A tyrosine on a loop near the start of the target, a Uma2 family endonuclease from Flavobacterium, offers a binder both a ring to pack against and a hydroxyl for hydrogen bonding. The binder here is a 77-residue, three-helix minibinder. All the structures and binding outcomes below come from computation, and none has been measured.

Target: MKSKYDFPRYTYDDYKNWKEDWELIDGYPLQFLPSASPKHSKLQVKLLTQASNSMDKNSVECNCELFVELDWKINEETVVRPDIMIVCGKASENFLELPPTLIIEIISPSSIKKDRVIKFDLYREQGVKYYIMVDSSKETIEVFELIDNLYKQVNLTTFQIDKNSEVTFDFDAIWK

Starting binder: MSSLMSNVFDELEKLAEQDPDVAEDFEELLRRAAKVKRAMAQNPDQPPRHRKAQAELMADAYYKLKKYQRRIRRRLQ

Predicted complex (target, then binder):
Amino acid sequence: MKSKYDFPRYTYDDYKNWKEDWELIDGYPLQFLPSASPKHSKLQVKLLTQASNSMDKNSVECNCELFVELDWKINEETVVRPDIMIVCGKASENFLELPPTLIIEIISPSSIKKDRVIKFDLYREQGVKYYIMVDSSKETIEVFELIDNLYKQVNLTTFQIDKNSEVTFDFDAIWK
Amino acid sequence: MSSLMSNVFDELEKLAEQDPDVAEDFEELLRRAAKVKRAMAQNPDQPPRHRKAQAELMADAYYKLKKYQRRIRRRLQ
Repeated sequence: MKSKYDFPRYTYDDYKNWKEDWELIDGYPLQFLPSASPKHSKLQVKLLTQASNSMDKNSVECNCELFVELDWKINEETVVRPDIMIVCGKASENFLELPPTLIIEIISPSSIKKDRVIKFDLYREQGVKYYIMVDSSKETIEVFELIDNLYKQVNLTTFQIDKNSEVTFDFDAIWK
Repeated sequence: MSSLMSNVFDELEKLAEQDPDVAEDFEELLRRAAKVKRAMAQNPDQPPRHRKAQAELMADAYYKLKKYQRRIRRRLQ
């Protein structure tokens, strides 16, 4: 049955032509903050540096890669761009179609409740094994592990991303 | 496939029939939706501010739907 509350829905073909930074969920636009603030940018650099250095210690047979600012196209009506992703497998030429094993989102006060509810449900539904929320204003970190199709909050700092591969963070150090 | 935001208003309508608090939120969301739809109908090019208004409305609606669904689950425990 058709909903009497329909709004225009958009596809990836629409989304890729938009000039502003958007995300698209179930055909509905979701605007995230445009350019990163200085604090967001510094946190992202510190987290990327830690992840890259840690992942370099893994075997050359590791099938995981670290990405930033890459679209993850879940389907024709759902496209997101997490701040940091670890993907085990191959990306396509222009976007990621495989679910990441680990996502880090650096959230701000203006988007925190929407990011927490919408992205939390989306990543759980898509099977993202680890979801890390970094609150830049409260300077807190929440780590979620997917267990039995539910996210459970955990105190992990070392994450098993592939069969014999791991990544380790020193979360206390990102604030200094 | 994701279907998180499909039928959000229809689901809120169902809950509103049973709960006055939901009905109050639903009526406010409907008033906002009518404003957004009028603005979009008057501007077929869909300028970024109209996408922003749609995005804010849909995200707020989803947030409220999930809030009320969680309240229901807690009562059944």

That tyrosine is Y5, and binder helices 1 and 2 surround it. The binder's opening loop lies by target D26, while helix 3 runs past target W22, P29 and V117. Each mutant is built on and compared with the template, the best design so far. Mutations always refer to the binder.

What happens with L4Y and M58F? Loop residue L4 packs against target D121, L122 and E125, and M58 in helix 3 against target F7 and Y28. The mutant is a poorer predicted binder. F58 keeps the same partners and Y4 hydrogen-bonds to target E125, but the bonds from binder positions 2 and 4 to target D26 disappear. The ring may displace the loop.

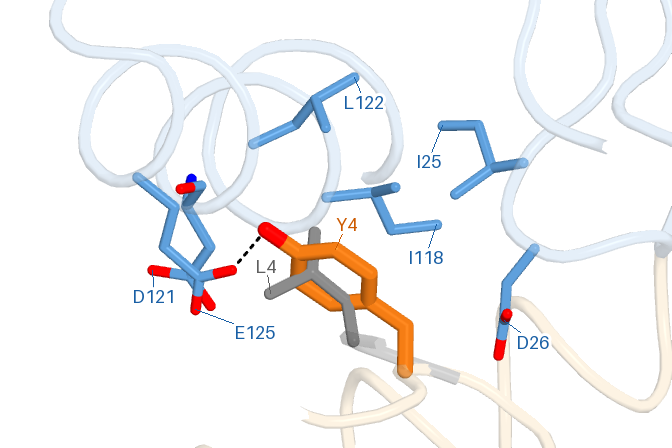
L4Y near target D26, D121, L122 and E125, with the old side chain gray, the new one orange and the target's residues blue. Here and below, any dashes link polar atoms that lie close in one sampled model; the discussion ignores those that don't recur across predictions.

How do F9I and K37Y fare? F9 in helix 1 touches target Y5, while K37 in helix 2 touches target F7 and bonds to the D6 backbone. The pair is predicted to be deleterious. Y37 spreads over target Y5, D6 and F7, but I9 leaves Y5, and binder D10 and E13 lose polar contacts that the added packing may not repay.

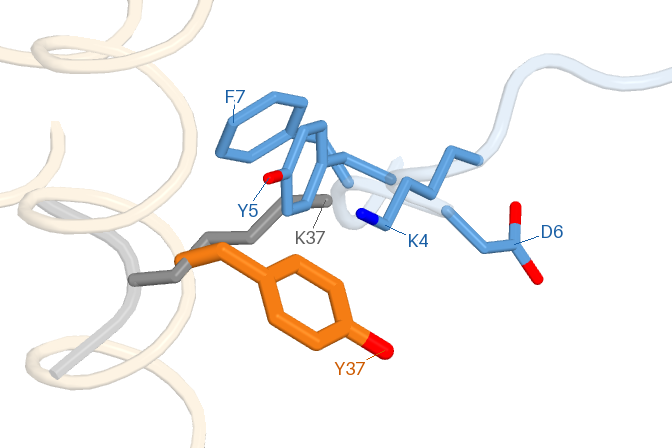
K37Y beside target K4, Y5, D6 and F7.

What about F9L, D10V and A55M? In helix 1, F9 and D10 flank target Y5, with D10 also bonding to target S3; A55 in helix 3 rests on target P29 and L30. Predicted binding is far poorer. The model cannot place this mutant reliably, so no contacts are available to explain why.

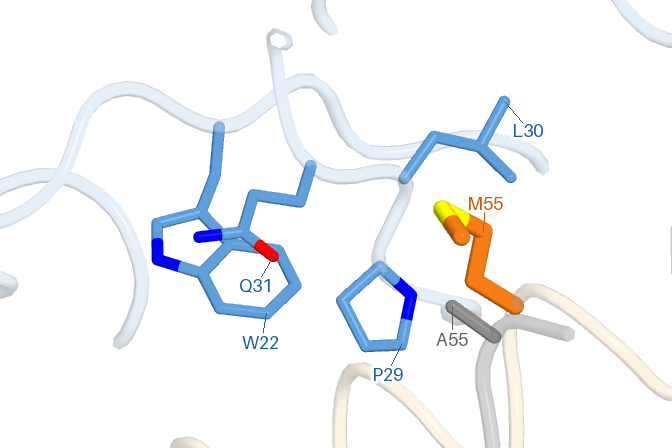
A55M with target W22, P29, L30 and Q31.

Where do M5K and E13Q lead? Loop residue M5 lies on target I25 and Y28, and E13 in helix 1 forms a salt bridge with target K4 and a hydrogen bond with Y5. They give a poorer predicted binder, in a shifted pose. K5 pairs with target E77 but approaches the like-charged R9, and Q13 holds no lasting contact. Losing either the hydrophobic anchor or the acid could be responsible.

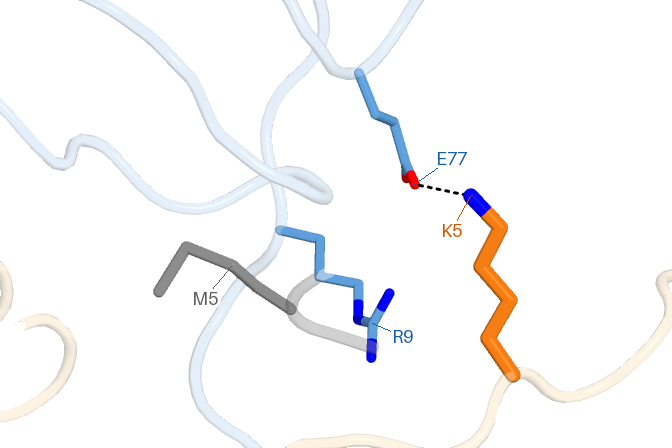
M5K near target R9 and E77, with the old binder superimposed on the new pose.

What comes of L30E and Q54F? Binder L30 in helix 2 touches target Y5, while Q54 in helix 3 touches target F7 and P29 and bonds to the P8 backbone. The combination is predicted to be neutral. E30 hydrogen-bonds to target Y5, and F54 nestles among target F7, P8, Y10, Y28 and P29, perhaps offsetting the lost backbone bond. The template stays.

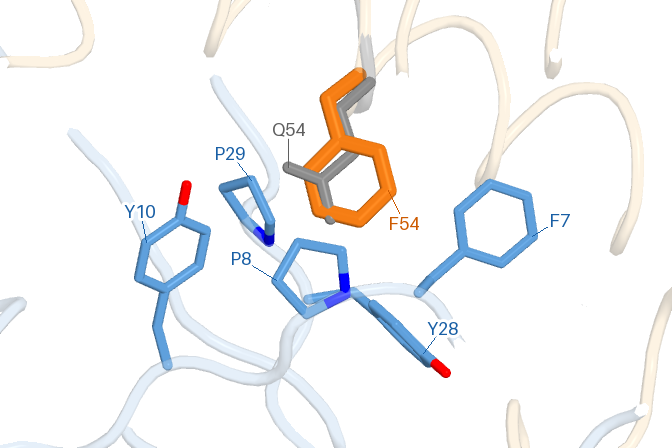
Q54F among target F7, P8, Y10, Y28 and P29.

How does the binder respond to S2N, F9Y and L30A? Loop residue S2 bonds to target D26 and E125, and binder F9 and L30 both meet target Y5. The set is predicted to be deleterious. N2 only grazes target E125. Y9 and A30 still reach the tyrosine, but binder D10 and E13 again lose polar contacts, a plausible cost.

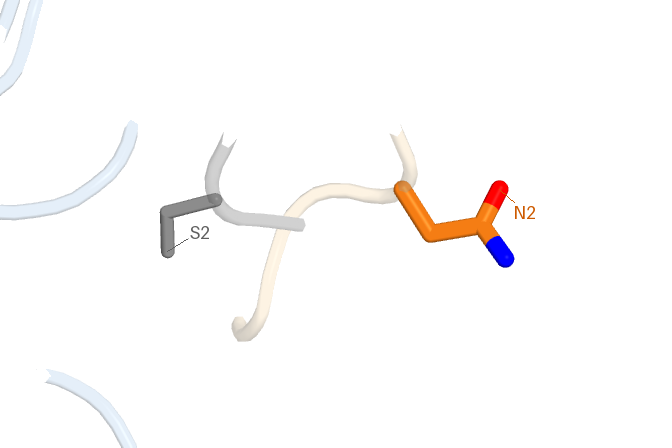
S2N, with the old binder superimposed on the new pose and no target residue near enough to draw.

What do F9I, L57I and Y63F do? F9 sits on target Y5; in helix 3, L57 meets target F7, and Y63 meets target K113 and V117. This is a poorer predicted binder. All three replacements keep those partners, yet binder D10 lets go of target S3 and E13 loses its salt bridge. Even conservative swaps seem able to unsettle helix 1.

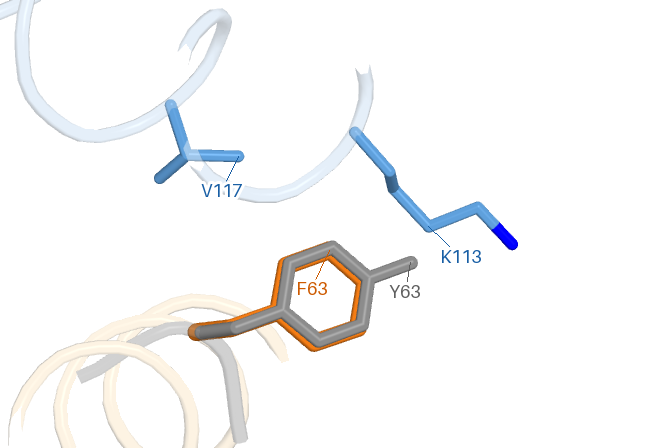
Y63F against target K113 and V117.

And E13K with D60F? E13 holds target K4 and Y5, whereas D60 in helix 3 just brushes target K114. The prediction is that they are deleterious. Neither new side chain finds a stable partner. Both mutations remove an acid near a target lysine, and K13 probably adds repulsion.

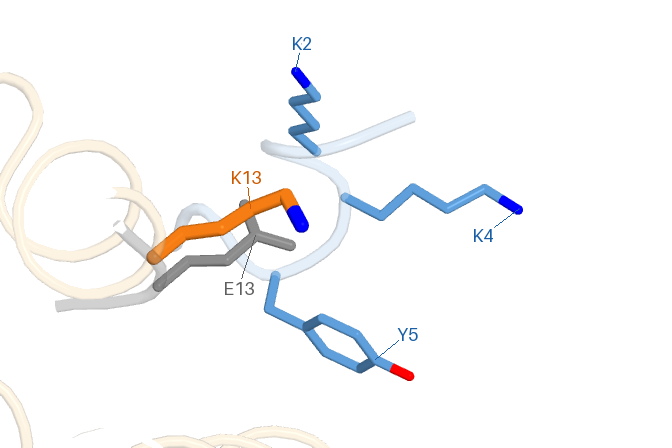
E13K near target K2, K4 and Y5.

What follows from L4I and P48Y? L4 packs on the target helix bearing D121, L122 and E125, and P48 in helix 3 touches target E20. The mutant is a better predicted binder and becomes the template. I4 keeps the backbone bond to target D26 and adds I25 and I118, while Y48 packs on target W22 and hydrogen-bonds to Q31. Either end of the interface could supply the gain.

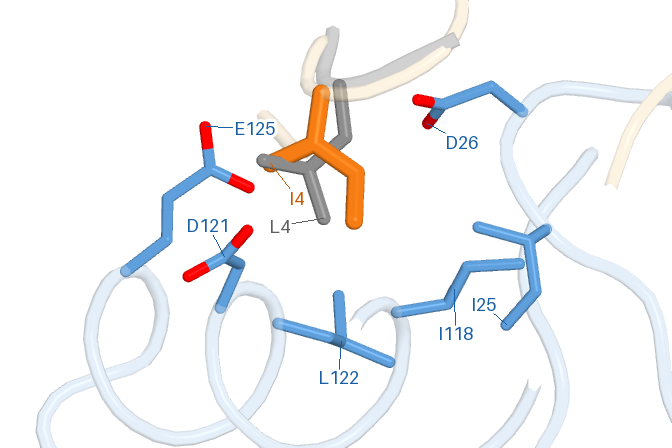
L4I among target I25, D26, I118, D121, L122 and E125.

How about M1I, K37M and K66E? In this template, terminal M1 touches target N75, K37 bonds to the target D6 backbone, and K66 in helix 3 forms a salt bridge with target D121. They are predicted to be strongly deleterious. I1 has no settled contact, M37 packs on target F7 and P8 without the bond, and E66 puts an acid where a base paired with D121. That reversal is a likely contributor.

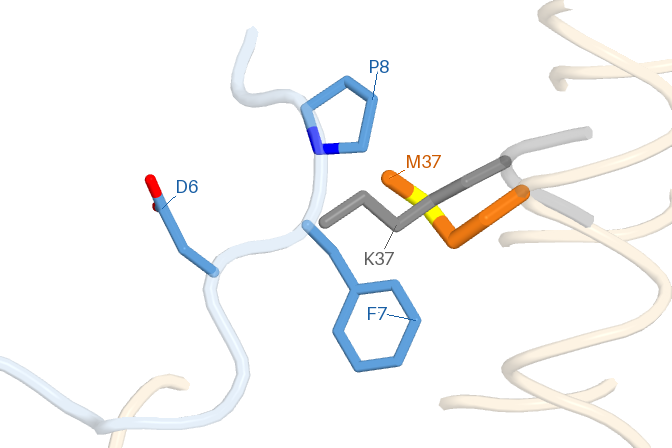
K37M beside target D6, F7 and P8.

What is the effect of S2H, M5L and Y63W? S2 bonds to target D26 and E125, M5 packs on target I25, D26 and I118, and Y63 lies on target K114 and V117. The trio is predicted to be beneficial, and all three mutations pass into the template. L5 adds target Y28 while keeping its backbone bond to D26, and the broader W63 adds target K113. H2 scarcely reaches E125, which suggests that the extra packing outweighs the serine's bonds.

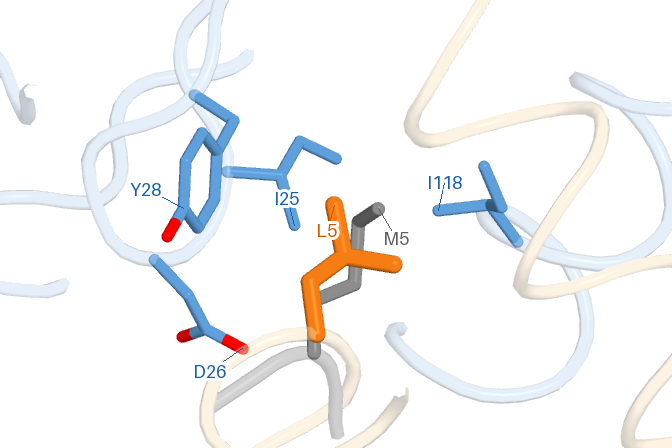
M5L with target I25, D26, Y28 and I118.

What results from S6Q, R51M and Q54M? Loop residue S6 now bonds to target R9. In helix 3, R51 lies across target Y10, W18, W22 and P29, and Q54 bonds to target Y10 and the P8 backbone. The result is a much poorer predicted binder. Q6 only skims R9, and neither methionine touches Y10. The lost hydrogen bonds may account for much of the drop.

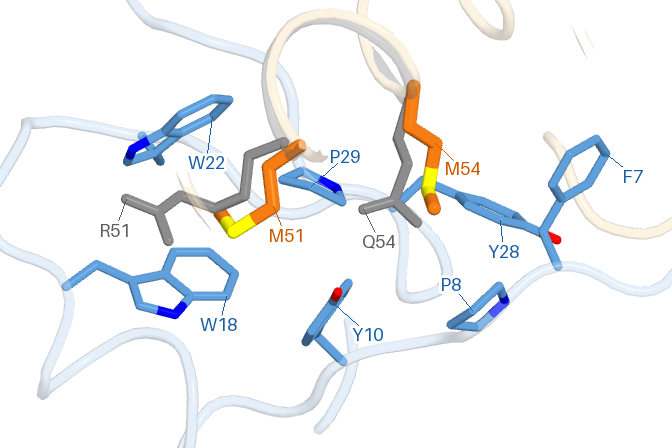
R51M and Q54M among target F7, P8, Y10, W18, W22, Y28 and P29.

How do R51I and M58F compare with the template? R51 spans the target's aromatic cluster, and M58 rests on target Y28. They are predicted to be highly deleterious. I51 keeps the arginine's partners and F58 adds target F7, so these contacts do not explain the loss. Arginine's flat, charged tip may suit tryptophan rings in a way that isoleucine cannot, though M58F could share the blame.

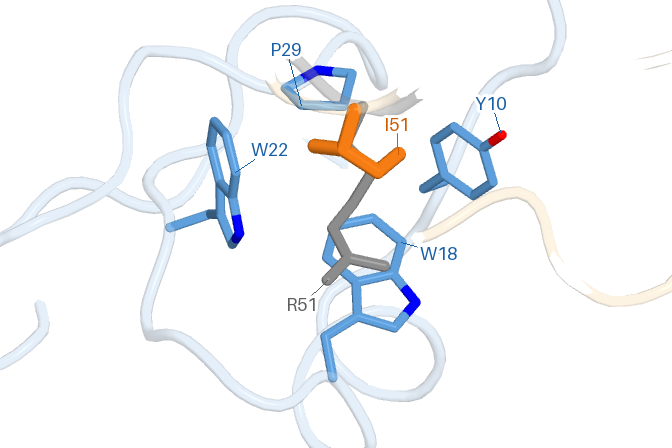
R51I against target Y10, W18, W22 and P29.

What happens when S6Y joins A55V? S6 bonds to target R9, and A55 touches target P29. Binding is predicted to be much weaker. Y6 packs on target R9 and D26 and bonds to E77, while V55 adds target L30. However, binder R51 and Q54 both stop packing on target Y10, so the added bulk may nudge helix 3 out of place.

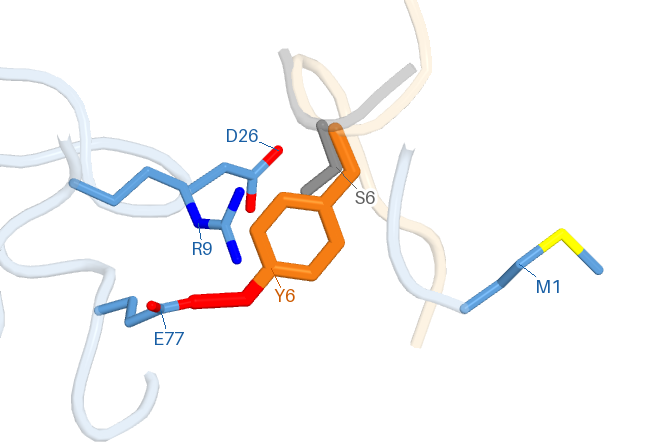
S6Y near target M1, R9, D26 and E77.

What of A33Y, P47R and R51M? A33 in helix 2 touches target F7, P47 in helix 3 has no regular partner, and R51 covers the aromatic cluster. This mutant is a far poorer predicted binder. Y33 gains bonds to target D6 and M51 retains the arginine's neighbours, but R47 hardly reaches target Y10 and W18. A nearby arginine apparently cannot stand in for R51, although Y33 may also disturb helix 1, where F9 and D10 lose contacts.

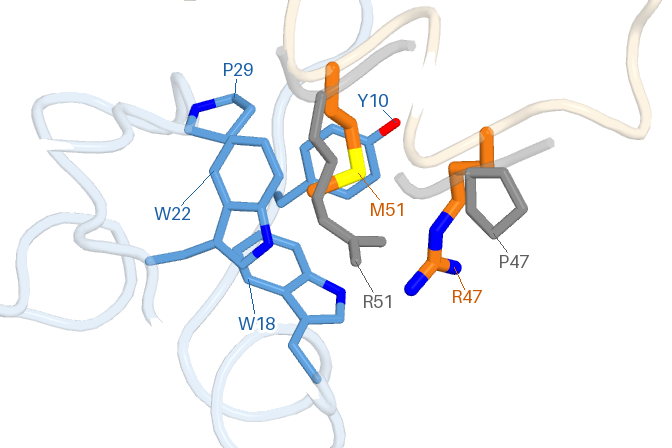
R51M and P47R by target Y10, W18, W22 and P29.

Where do D10I, R51P and K66R leave the binder? D10 bonds to target S3 and the K4 backbone, R51 lies on the aromatic cluster, and K66 pairs with target D121. The predicted effect is severely deleterious. R66 preserves the salt bridge, but I10 cannot make the aspartate's bonds, and P51 loses target Y10 and W18. Proline may distort the helix as well.

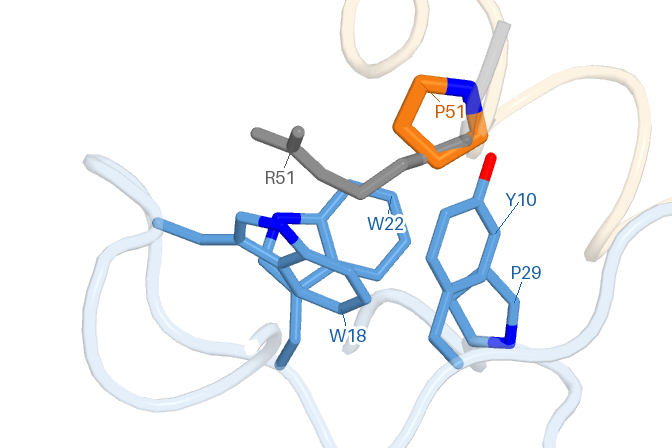
R51P with target Y10, W18, W22 and P29.

The best design overall carries S2H, L4I, M5L, P48Y and Y63W. It is a better predicted binder than the start, with a confidently modelled interface.

Final binder: MHSILSNVFDELEKLAEQDPDVAEDFEELLRRAAKVKRAMAQNPDQPYRHRKAQAELMADAYWKLKKYQRRIRRRLQ

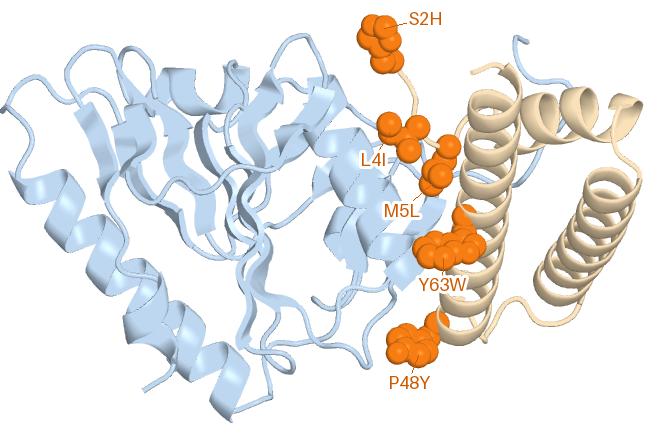
The final complex, with the target pale blue, the binder pale orange and the side chains that differ from the start as orange spheres.

Since mutations always come in groups, the preference at any one position is an inference. The predictions favor aliphatic residues at binder positions 4 and 5, with their backbone bonded to target D26, and a small serine at 6. Around target Y5, they favor keeping F9 and the acids D10 and E13, which also engage target S3 and K4.

Along helix 3, they favor a tyrosine at 48 for target W22 and Q31, an arginine at 51 over the aromatic cluster, a broad ring at 63 on target K113, K114 and V117, and a base at 66 for target D121. Position 54 can bond through glutamine, and seems to tolerate phenylalanine alongside L30E. They disfavor reversing the charge at 13 or 66, placing lysine at 5, replacing R51 with a nonpolar residue, and adding bulk at 6 or 55.